# Substitutions in an antibody Fv against Bacillales thioredoxin

Target, thioredoxin from Bacillales: MKELQENELESIKDDVYLLYLYTPFCGTCQLAAKMLSVAEEMLPGVAFYKNNVNYSPVFAKAFQIESVPCFLLFKDGKLVEKGYAFRSVSYLYELIKQKTSETSSM

Starting Fv: VH: QVQLVQSGAEVKKPGASVKVSCKAFGYTFTDYSIHWVRQAPGQGLEWVGWIDPLVGIPNYAQKFQGRVTMTRDTSISTAYMELSRLRSDDTAVYYCARDVTLDSALDIWGQGTMVTVSS VL: DIQMTQSPSSVSASVGDRVTIACRASESIRTALNWYQQRPGKAPQLLIYAASTLHSGVPSRFSGSGSGTDFTLTINSLQPEDFATYYCQQTSGDTMTFGGGTKLEIK

Predicted structure:
Amino acid sequence: MKELQENELESIKDDVYLLYLYTPFCGTCQLAAKMLSVAEEMLPGVAFYKNNVNYSPVFAKAFQIESVPCFLLFKDGKLVEKGYAFRSVSYLYELIKQKTSETSSM
Amino acid sequence: QVQLVQSGAEVKKPGASVKVSCKAFGYTFTDYSIHWVRQAPGQGLEWVGWIDPLVGIPNYAQKFQGRVTMTRDTSISTAYMELSRLRSDDTAVYYCARDVTLDSALDIWGQGTMVTVSS
Amino acid sequence: DIQMTQSPSSVSASVGDRVTIACRASESIRTALNWYQQRPGKAPQLLIYAASTLHSGVPSRFSGSGSGTDFTLTINSLQPEDFATYYCQQTSGDTMTFGGGTKLEIK
């Protein structure tokens, strides 16, 4: 996953992307990152980015980020999912497929 | 109220090991990382490492790699730090501290455990 | 590792004074910088995180500023309880590094 700076977070142009939010002293973040790396390989149509929230306090406040690890899923510039539960690779895969398909169909 | 309570002072000889406990009260223990920070007499603060109690995976400062072990017991909301092959320059107050993981800030500290290493 | 340099190492001041303490990082840490207060014989207490955000319950006479490599803690109108040692701390990488401390003494 490519690391983005706070000033890059508003200029993401991909049609579908996941933004993974973390901090460096977070063991559950380390596990989440591993799951997301596998999900990234399974979902070539979805761009995956990461951001260290210690560098992104304005963004974190704007999106009401209350905990890490956190993911934000965007489709066509719109937030379609904010989640704090990563569960499994299978869970993430199905959630991303569902949320990016459902929004397209409706 | 929210607090971290540490085990009592220890006097050890060079070459021995010490294990310090840190018990959490008033919050969900597994929601926050625990850091260990030491302070030699008259000196500044030195970071030793951290553990995430939910997953139990520790990370150590390079200086302590191979001599420190950090563990926890989630059933009693307690973190532990063990330092082996003690030297006189390990004499310090050892603090545990809670990390507000979102902010990477140590917001609650234990009272400290004095470890004295002398012959 | 990121080195943190505090200055001055000590300062004498009077109640009511304004005091400024500097902290410099060896490389850019953007705003990943915390400040702690330690009174004699006590554990450190968090004052400021993310360079400028006051921790809950910290009096408004404390303020933090800076980004990148240069940071400042300012104490306006010193009170008797403010005589302590102050530490900065970086949280930018996967290590924590503290500054050497600044001891604030009564004049």
């Amino acid at each position: 996953m490519k690391e983005l700076q706070e000033n890059e977070l508003e200029s993401i142009k991909d049609d579908v992307y996941l933004l993974y939010l973390y901090t460096p002293f977070c063991g559950t973040c380390q596990l989440a990152a591993k799951m997301l790396s596998v999900a990234e390989e399974m979902l070539p149509g979805v761009a995956f980015y990461k951001n260290n929230v210690n560098y992104s306090p304005v963004f974190a406040k704007a999106f009401q980020i209350e905990s890490v690890p956190c993911f934000l899923l965007f489709k066509d510039g719109k937030l379609v999912e904010k989640g704090y539960a990563f569960r499994s690779v299978s869970y993430l895969y199905e959630l991303i497929k569902q949320k990016t398909s459902e929004t397209s169909s409706m | 109220q929210v607090q971290l309570v540490q085990s009592g002072a220890e006097v050890k000889k060079p070459g021995a090991s010490v294990k310090v406990s840190c018990k959490a009260f008033g919050y969900t223990f597994t929601d926050y990382s625990i850091h260990w920070v030491r302070q030699a007499p008259g000196q500044g603060l030195e970071w030793v490492g951290w553990i995430d109690p939910l997953v139990g995976i520790p990370n150590y400062a390079q200086k302590f790699q191979g001599r420190v072990t950090m563990t926890r017991d989630t059933s009693i909301s307690t973190a532990y730090m063990e330092l082996s092959r003690l030297r006189s320059d390990d004499t310090a107050v050892y603090y545990c501290a809670r990390d507000v993981t979102l902010d990477s800030a140590l917001d609650i500290w234990g009272q400290g455990t004095m470890v004295t290493v002398s012959s | 590792d990121i080195q943190m340099t505090q200055s001055p190492s000590s300062v004498s001041a009077s109640v009511g004074d304004r005091v400024t303490i500097a902290c410099r990082a060896s490389e850019s840490i953007r705003t990943a910088l915390n400040w702690y207060q330690q009174r004699p014989g006590k554990a450190p207490q968090l004052l400021i995180y993310a360079a400028s955000t006051l921790h809950s319950g910290v009096p408004s006479r404390f303020s933090g500023s800076g980004s990148g490599t240069d940071f400042t803690l300012t104490i306006n109108s010193l009170q008797p309880e403010d005589f302590a040692t102050y530490y900065c701390q970086q949280t930018s990488g996967d290590t924590m590094t503290f500054g050497g401390g600044t001891k604030l003494e009564i004049k």

The site centers on the target loop T23 to C26 and the helix that follows, which carries G27, T28 and L31. Further patches lie around N54 and Y55 and along the loop I65 to V68. In the starting design, both antibody chains surround F25, CDR-H2 covers the start of the helix, CDR-H3 reaches I65, and the light chain meets Y55.

Binder residues carry H: for the heavy chain or L: for the light chain, target residues have no prefix, and numbering is sequential along each chain. Every structure and outcome here reflects how a prediction model sees the interface, and none comes from an experiment. Each trial modifies the template, meaning the best design so far.

## Trial 1: H:W50F + H:N59Y

H:W50F + H:N59Y is predicted to impair binding severely. In the template's CDR-H2, H:W50 lies against F25, C26 and G27, while H:N59 only grazes Q30. The variant has no reliable pose from which to read new contacts. Phenylalanine may cover the loop less well than tryptophan, but the added tyrosine could also be responsible.

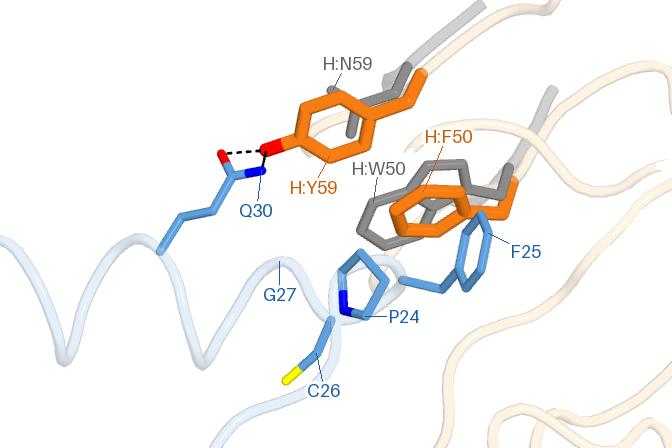
H:W50F + H:N59Y near F25, C26, G27 and Q30, with old side chains in gray, new ones in orange and target residues in blue. Here and below, any dashes link polar atoms that lie close in one sampled model; only those that persist from model to model count as bonds in the text.

## Trial 2: L:S92I + L:D94F

With L:S92I + L:D94F, predicted binding is much weaker. In CDR-L3, L:S92 originally rests against Y55 and hydrogen-bonds to it, and L:D94 skirts P24 and F25. Larger hydrophobic side chains may crowd this edge, although the modelled complex is too uncertain to show how.

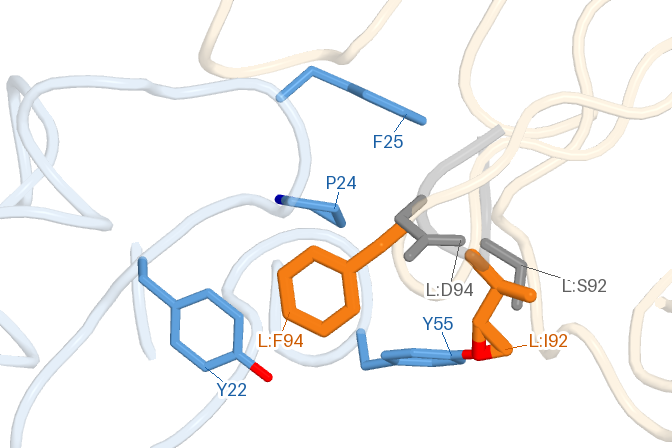
L:S92I + L:D94F beside P24, F25 and Y55.

## Trial 3: H:T101L + H:D103T

The calculation favors H:T101L + H:D103T, and both CDR-H3 substitutions enter the template. H:L101 keeps the threonine's packing against C26 and its hydrogen bond to T23, which uses the binder's backbone. H:T103, like the aspartate, hardly reaches N54, while L:A32 gains contact with that residue. Removing a charge near the interface may ease burial, but these nearly unchanged contacts do not establish a cause.

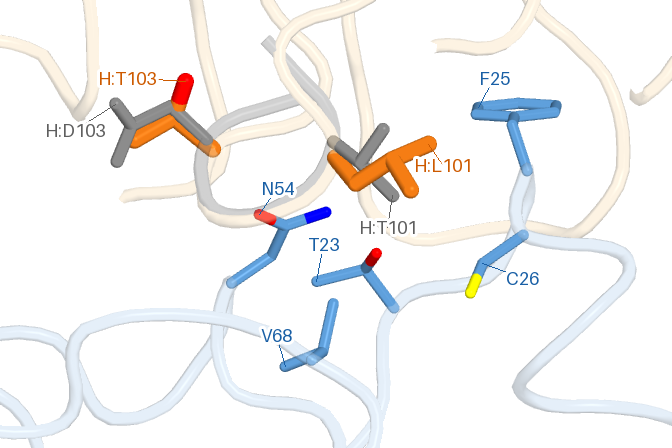
H:T101L + H:D103T with T23, C26 and N54.

## Trial 4: H:D99G + H:S104W + L:S92A

H:D99G + H:S104W + L:S92A is strongly disfavored by the calculation. In the template, H:S104 of CDR-H3 touches F25 and hydrogen-bonds to N54, H:D99 lies at the fringe of F25, and L:S92 bonds to N52 and Y55. The variant cannot be placed with confidence. Tryptophan plausibly overfills the serine's space, though a looser loop or the lost L:S92 hydroxyl could contribute.

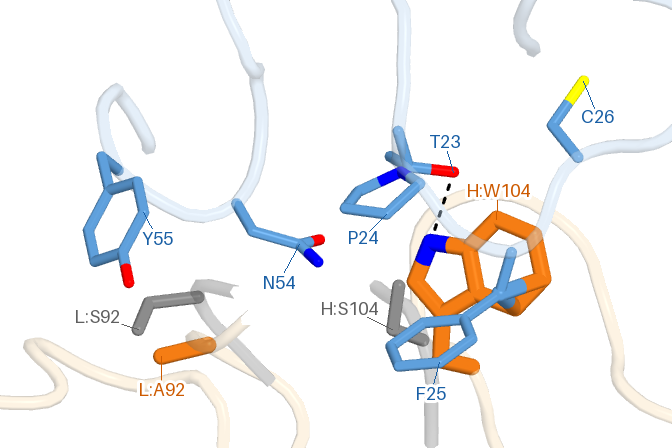
H:S104W + L:S92A near F25, N54 and Y55.

## Trial 5: H:L54Q + L:A50N

The modelled interaction gets stronger with H:L54Q + L:A50N, and the pair is carried forward. H:Q54 in CDR-H2 sits against T28 as the leucine did. L:N50 in CDR-L2 just reaches P57, where alanine had no consistent contact. Polar amides may suit these peripheral positions, but the contacts explain little of the gain.

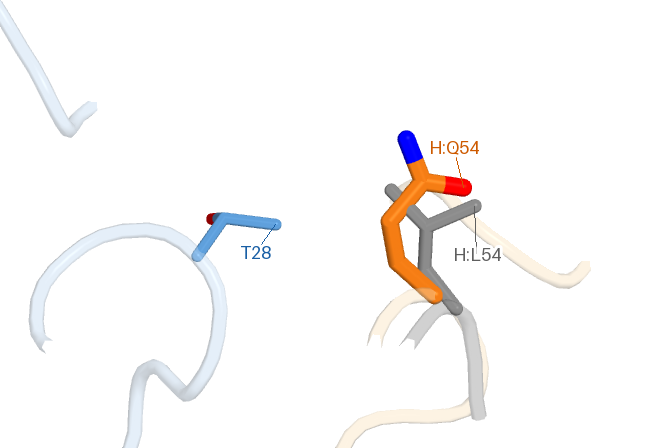
H:L54Q next to T28.

## Trial 6: H:V55N + H:P58T

H:V55N + H:P58T is predicted to improve binding and joins the template. H:N55 retains the valine's packing against G27 and L31, and turns a nonpolar contact with T28 into a hydrogen bond. H:D52 also gains a bond to T28, and H:I57 settles onto G27 and L31, while H:Q54 loses its packing with T28. Neither H:P58 nor H:T58 steadily touches the target. The amide appears well matched to the hydroxyl of T28, although removing proline may also help CDR-H2 adjust.

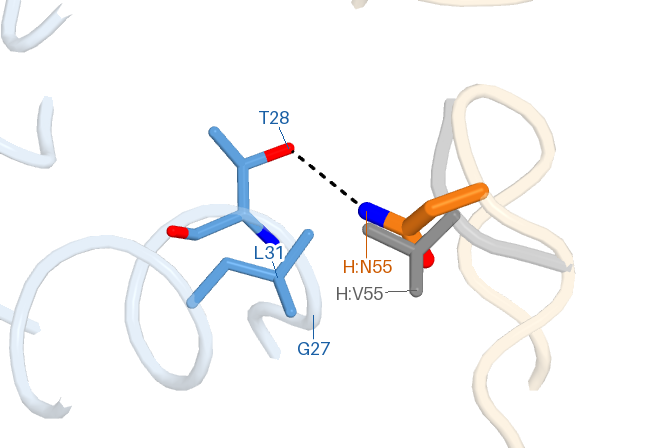
H:V55N with G27, T28 and L31.

## Trial 7: H:L101D + L:R30Y

Predicted binding is weaker with H:L101D + L:R30Y. H:D101 leaves T23 and C26 to hydrogen-bond with S67 and the backbone of V68, and H:L102 also meets S67. In CDR-L1, L:Y30 stays against Y55 but replaces the arginine's salt bridge to E6 with a hydrogen bond. The new polar contacts may not repay the lost charge pair or the cost of stripping water from aspartate.

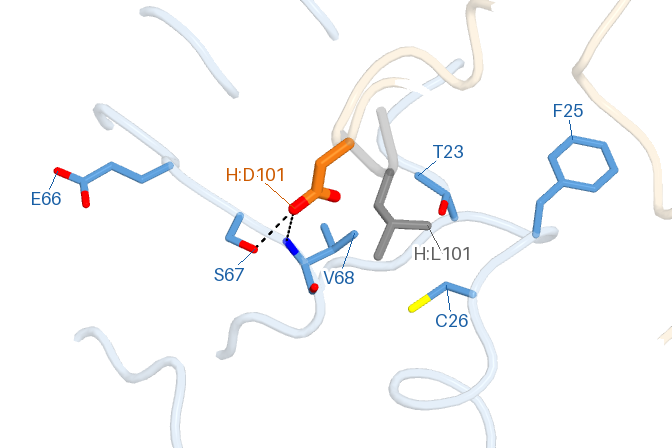
H:L101D among T23, C26, S67 and V68.

## Trial 8: H:D52S + L:R30G

H:D52S + L:R30G is predicted to be very harmful. H:D52 in CDR-H2 hydrogen-bonds to the backbone of G27 and T28, whereas serine scarcely reaches G27. H:N55 shifts its bond from T28 to G27, and H:I57 trades L31 for Q30. Meanwhile, L:G30 gives up the E6 salt bridge and most contact with Y55. A carboxylate suits the exposed backbone amides at a helix start, so losing it is probably costly, but the arginine's removal cannot be weighed separately.

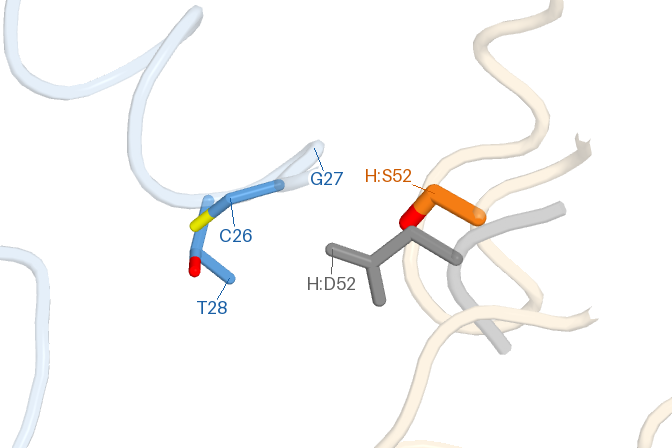
H:D52S beside C26, G27 and T28.

## Trial 9: H:I57L + H:L101F + L:S92R

The modelled interaction gets far weaker with H:I57L + H:L101F + L:S92R. H:L57 still covers G27 and L31, and L:R92 still bonds to Y55. H:F101 moves from T23 and C26 to V68. Elsewhere, H:L102 gains V53 and L:T91 gains F25, while L:A32 loses N54. Added bulk may shift the loops, but the contacts do not account for so large a decline.

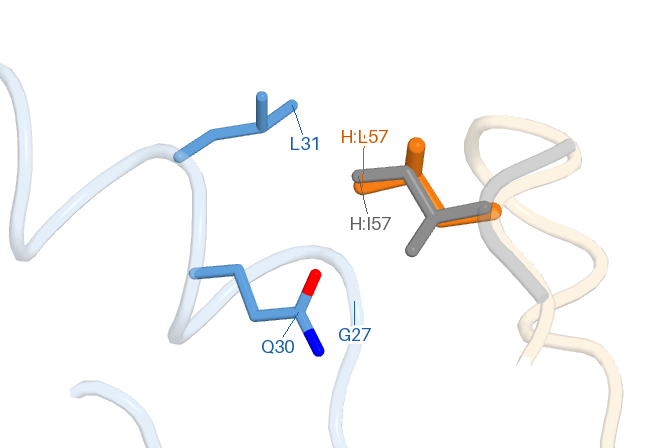
H:I57L near G27, Q30 and L31.

## Trial 10: H:Q54S + L:N50V

H:Q54S + L:N50V is disfavored by the calculation. H:S54 forms a hydrogen bond to T28, which the glutamine only brushes, and L:V50 lies against P57 as the template's asparagine does. These contacts leave the outcome unexplained, and show that an extra hydrogen bond need not mean stronger predicted binding.

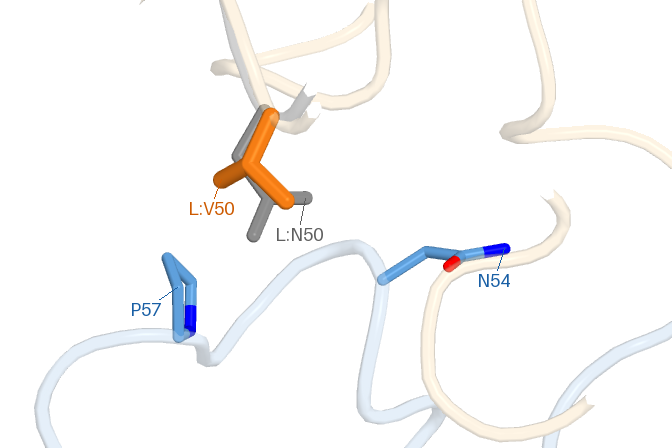
L:N50V with N54 and P57.

## Trial 11: H:Q54E + H:L101K

H:Q54E + H:L101K leaves predicted binding about the same, so the template stands. H:E54 rests against T28, while H:D52 loses a bond to that residue. H:K101 preserves the leucine's contacts with T23 and C26, probably because the hydrogen bond needs only the binder's backbone and lysine's aliphatic stem can pack much like leucine.

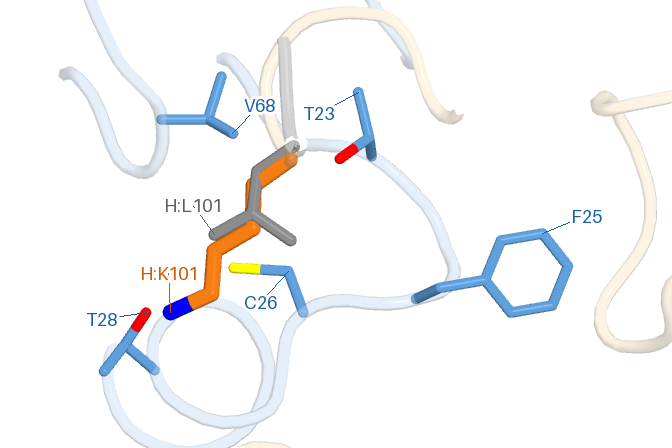
H:L101K near T23, C26 and V68.

## Trial 12: H:S33T + H:L102I + L:T91V

Predicted binding is stronger with H:S33T + H:L102I + L:T91V, and all three are kept. H:T33 in CDR-H1 maintains the hydrogen bond to the F25 backbone. H:I102 in CDR-H3 keeps I65 and exchanges E66 for V53 and S67. L:V91 in CDR-L3 adds packing against F25 while its backbone still bonds to N54. Together, these conservative, beta-branched replacements may fit the hydrophobic surfaces closely enough to outweigh H:L101 losing T23 and C26.

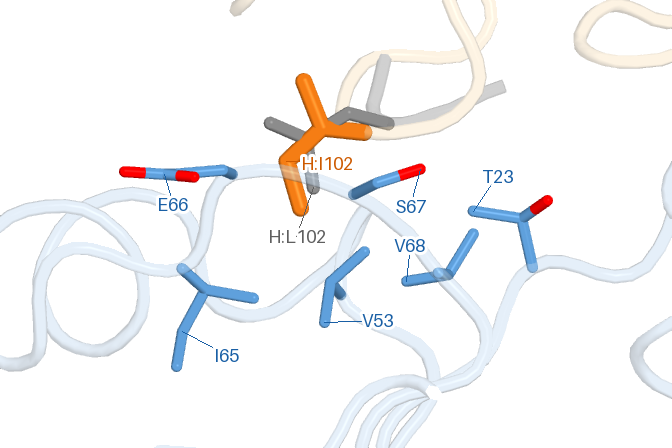
H:L102I among V53, I65, E66 and S67.

## Trial 13: H:T33L + L:R30I

The calculation heavily disfavors H:T33L + L:R30I. H:L33 touches F25 and C26 but has no hydroxyl to bond with the F25 backbone. L:I30 remains on Y55 without the hydrogen bond to Q5 that arginine makes in this template, and L:V91 loses F25. Nonpolar contact seems a poor replacement for hydrogen bonding at one or both positions.

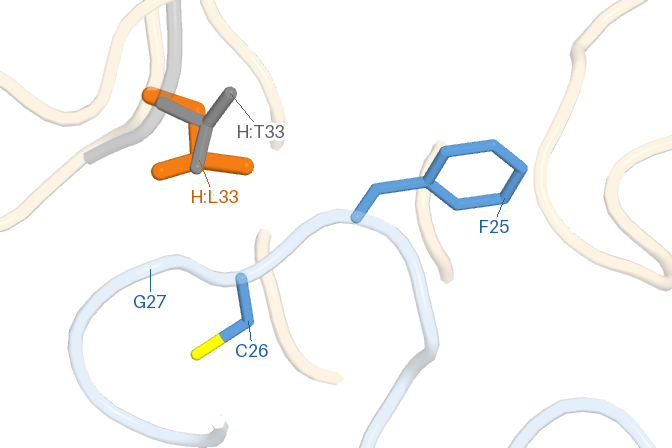
H:T33L beside F25, C26 and G27.

## Trial 14: L:S92G + L:M96V

L:S92G + L:M96V is predicted to be harmless but brings no clear gain, and is not adopted. L:G92 keeps its backbone bond to Y55 while losing the serine's side-chain bond and packing. L:V96, also in CDR-L3, contacts F25 as methionine does. The serine hydroxyl therefore appears dispensable in this setting.

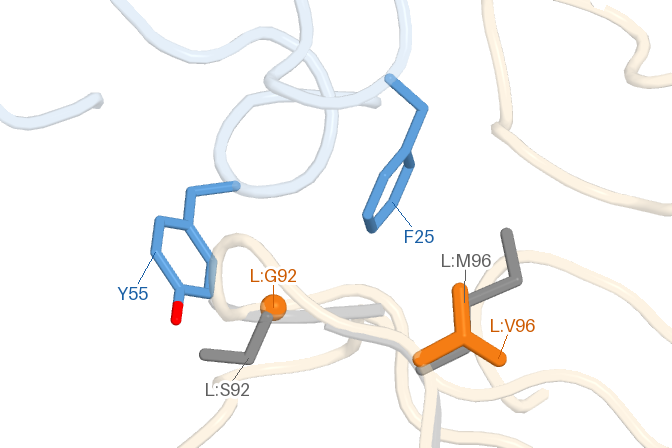
L:S92G + L:M96V with F25 and Y55.

## Trial 15: H:I57S + H:D99L

H:I57S + H:D99L is predicted to impair binding. H:S57 only skims G27 and Q30, where isoleucine covers G27 and L31. H:D52 and H:N55 lose hydrogen bonds to T28, and H:N55 also leaves L31. In exchange, H:L99 meets F25 more fully than aspartate, H:Q54 regains T28, and H:L101 recovers T23 and C26. The looser hold on the helix plausibly outweighs these gains.

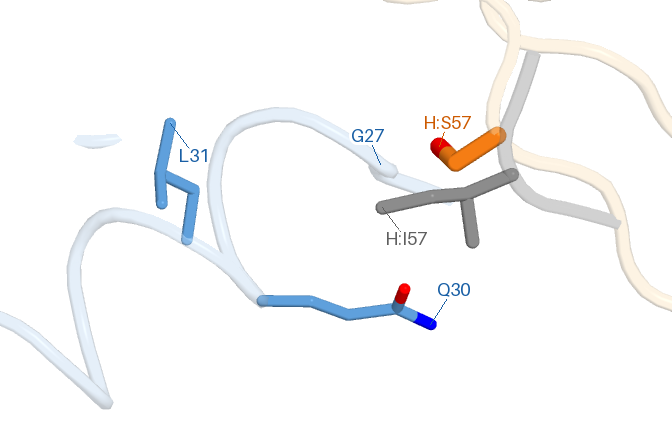
H:I57S near G27, Q30 and L31.

## Trial 16: H:W50N + L:S92M

With H:W50N + L:S92M, the modelled interaction becomes much weaker. H:N50 bonds to the F25 backbone but gives up the tryptophan's broad contact with F25, C26 and G27. L:M92 touches Y55 without the serine's backbone or side-chain hydrogen bonds. Lost aromatic surface and crowding at L:92 are both plausible causes.

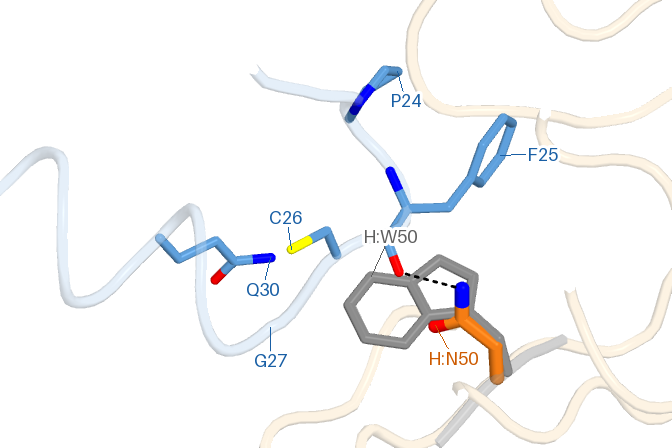
H:W50N beside F25, C26 and G27.

## The resulting design

The best design is the template from trial 12, whose predicted binding is far stronger than that of the starting Fv, with a confidently modelled interface. It carries H:S33T + H:L54Q + H:V55N + H:P58T + H:T101L + H:L102I + H:D103T + L:A50N + L:T91V.

Final Fv: VH: QVQLVQSGAEVKKPGASVKVSCKAFGYTFTDYTIHWVRQAPGQGLEWVGWIDPQNGITNYAQKFQGRVTMTRDTSISTAYMELSRLRSDDTAVYYCARDVLITSALDIWGQGTMVTVSS VL: DIQMTQSPSSVSASVGDRVTIACRASESIRTALNWYQQRPGKAPQLLIYNASTLHSGVPSRFSGSGSGTDFTLTINSLQPEDFATYYCQQVSGDTMTFGGGTKLEIK

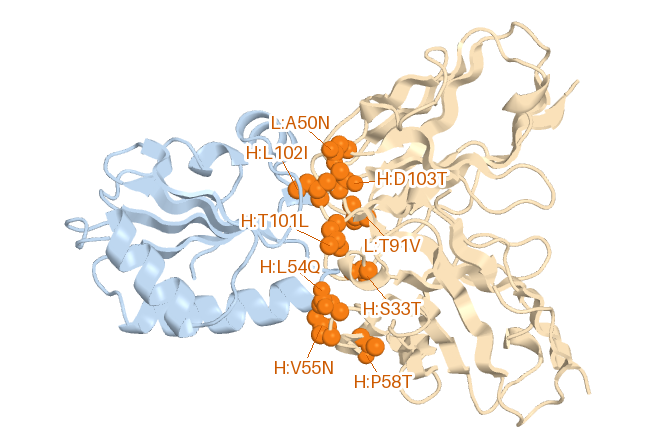
The whole final complex, with the target in pale blue, the binder in pale orange and side chains that differ from the start as orange spheres.

## What the target wants from a binder

Because every trial combines substitutions, preferences at single positions are inferences. The predictions favor enclosing F25 with H:W50, H:H35, a small H:S104 and aliphatic side chains at L:91 and L:96, while a hydroxyl at H:33 bonds to its backbone. At the helix, they favor aspartate at H:52 and asparagine at H:55 for hydrogen bonding, with isoleucine at H:57 over G27 and L31. Isoleucine at H:102 suits V53 and I65, and arginine at L:30 lies along Y55 while reaching Q5 or E6. At L:92, serine or glycine preserves the backbone bond to Y55.

The calculation disfavors combinations that shrink H:W50, H:D52 or H:I57, replace L:R30, put aspartate or phenylalanine at H:101, or place large side chains at H:33, H:104 or L:92. Predicted gains come from modest changes that refine packing while preserving the hydrogen bonds to the target backbone at F25, G27 and T28.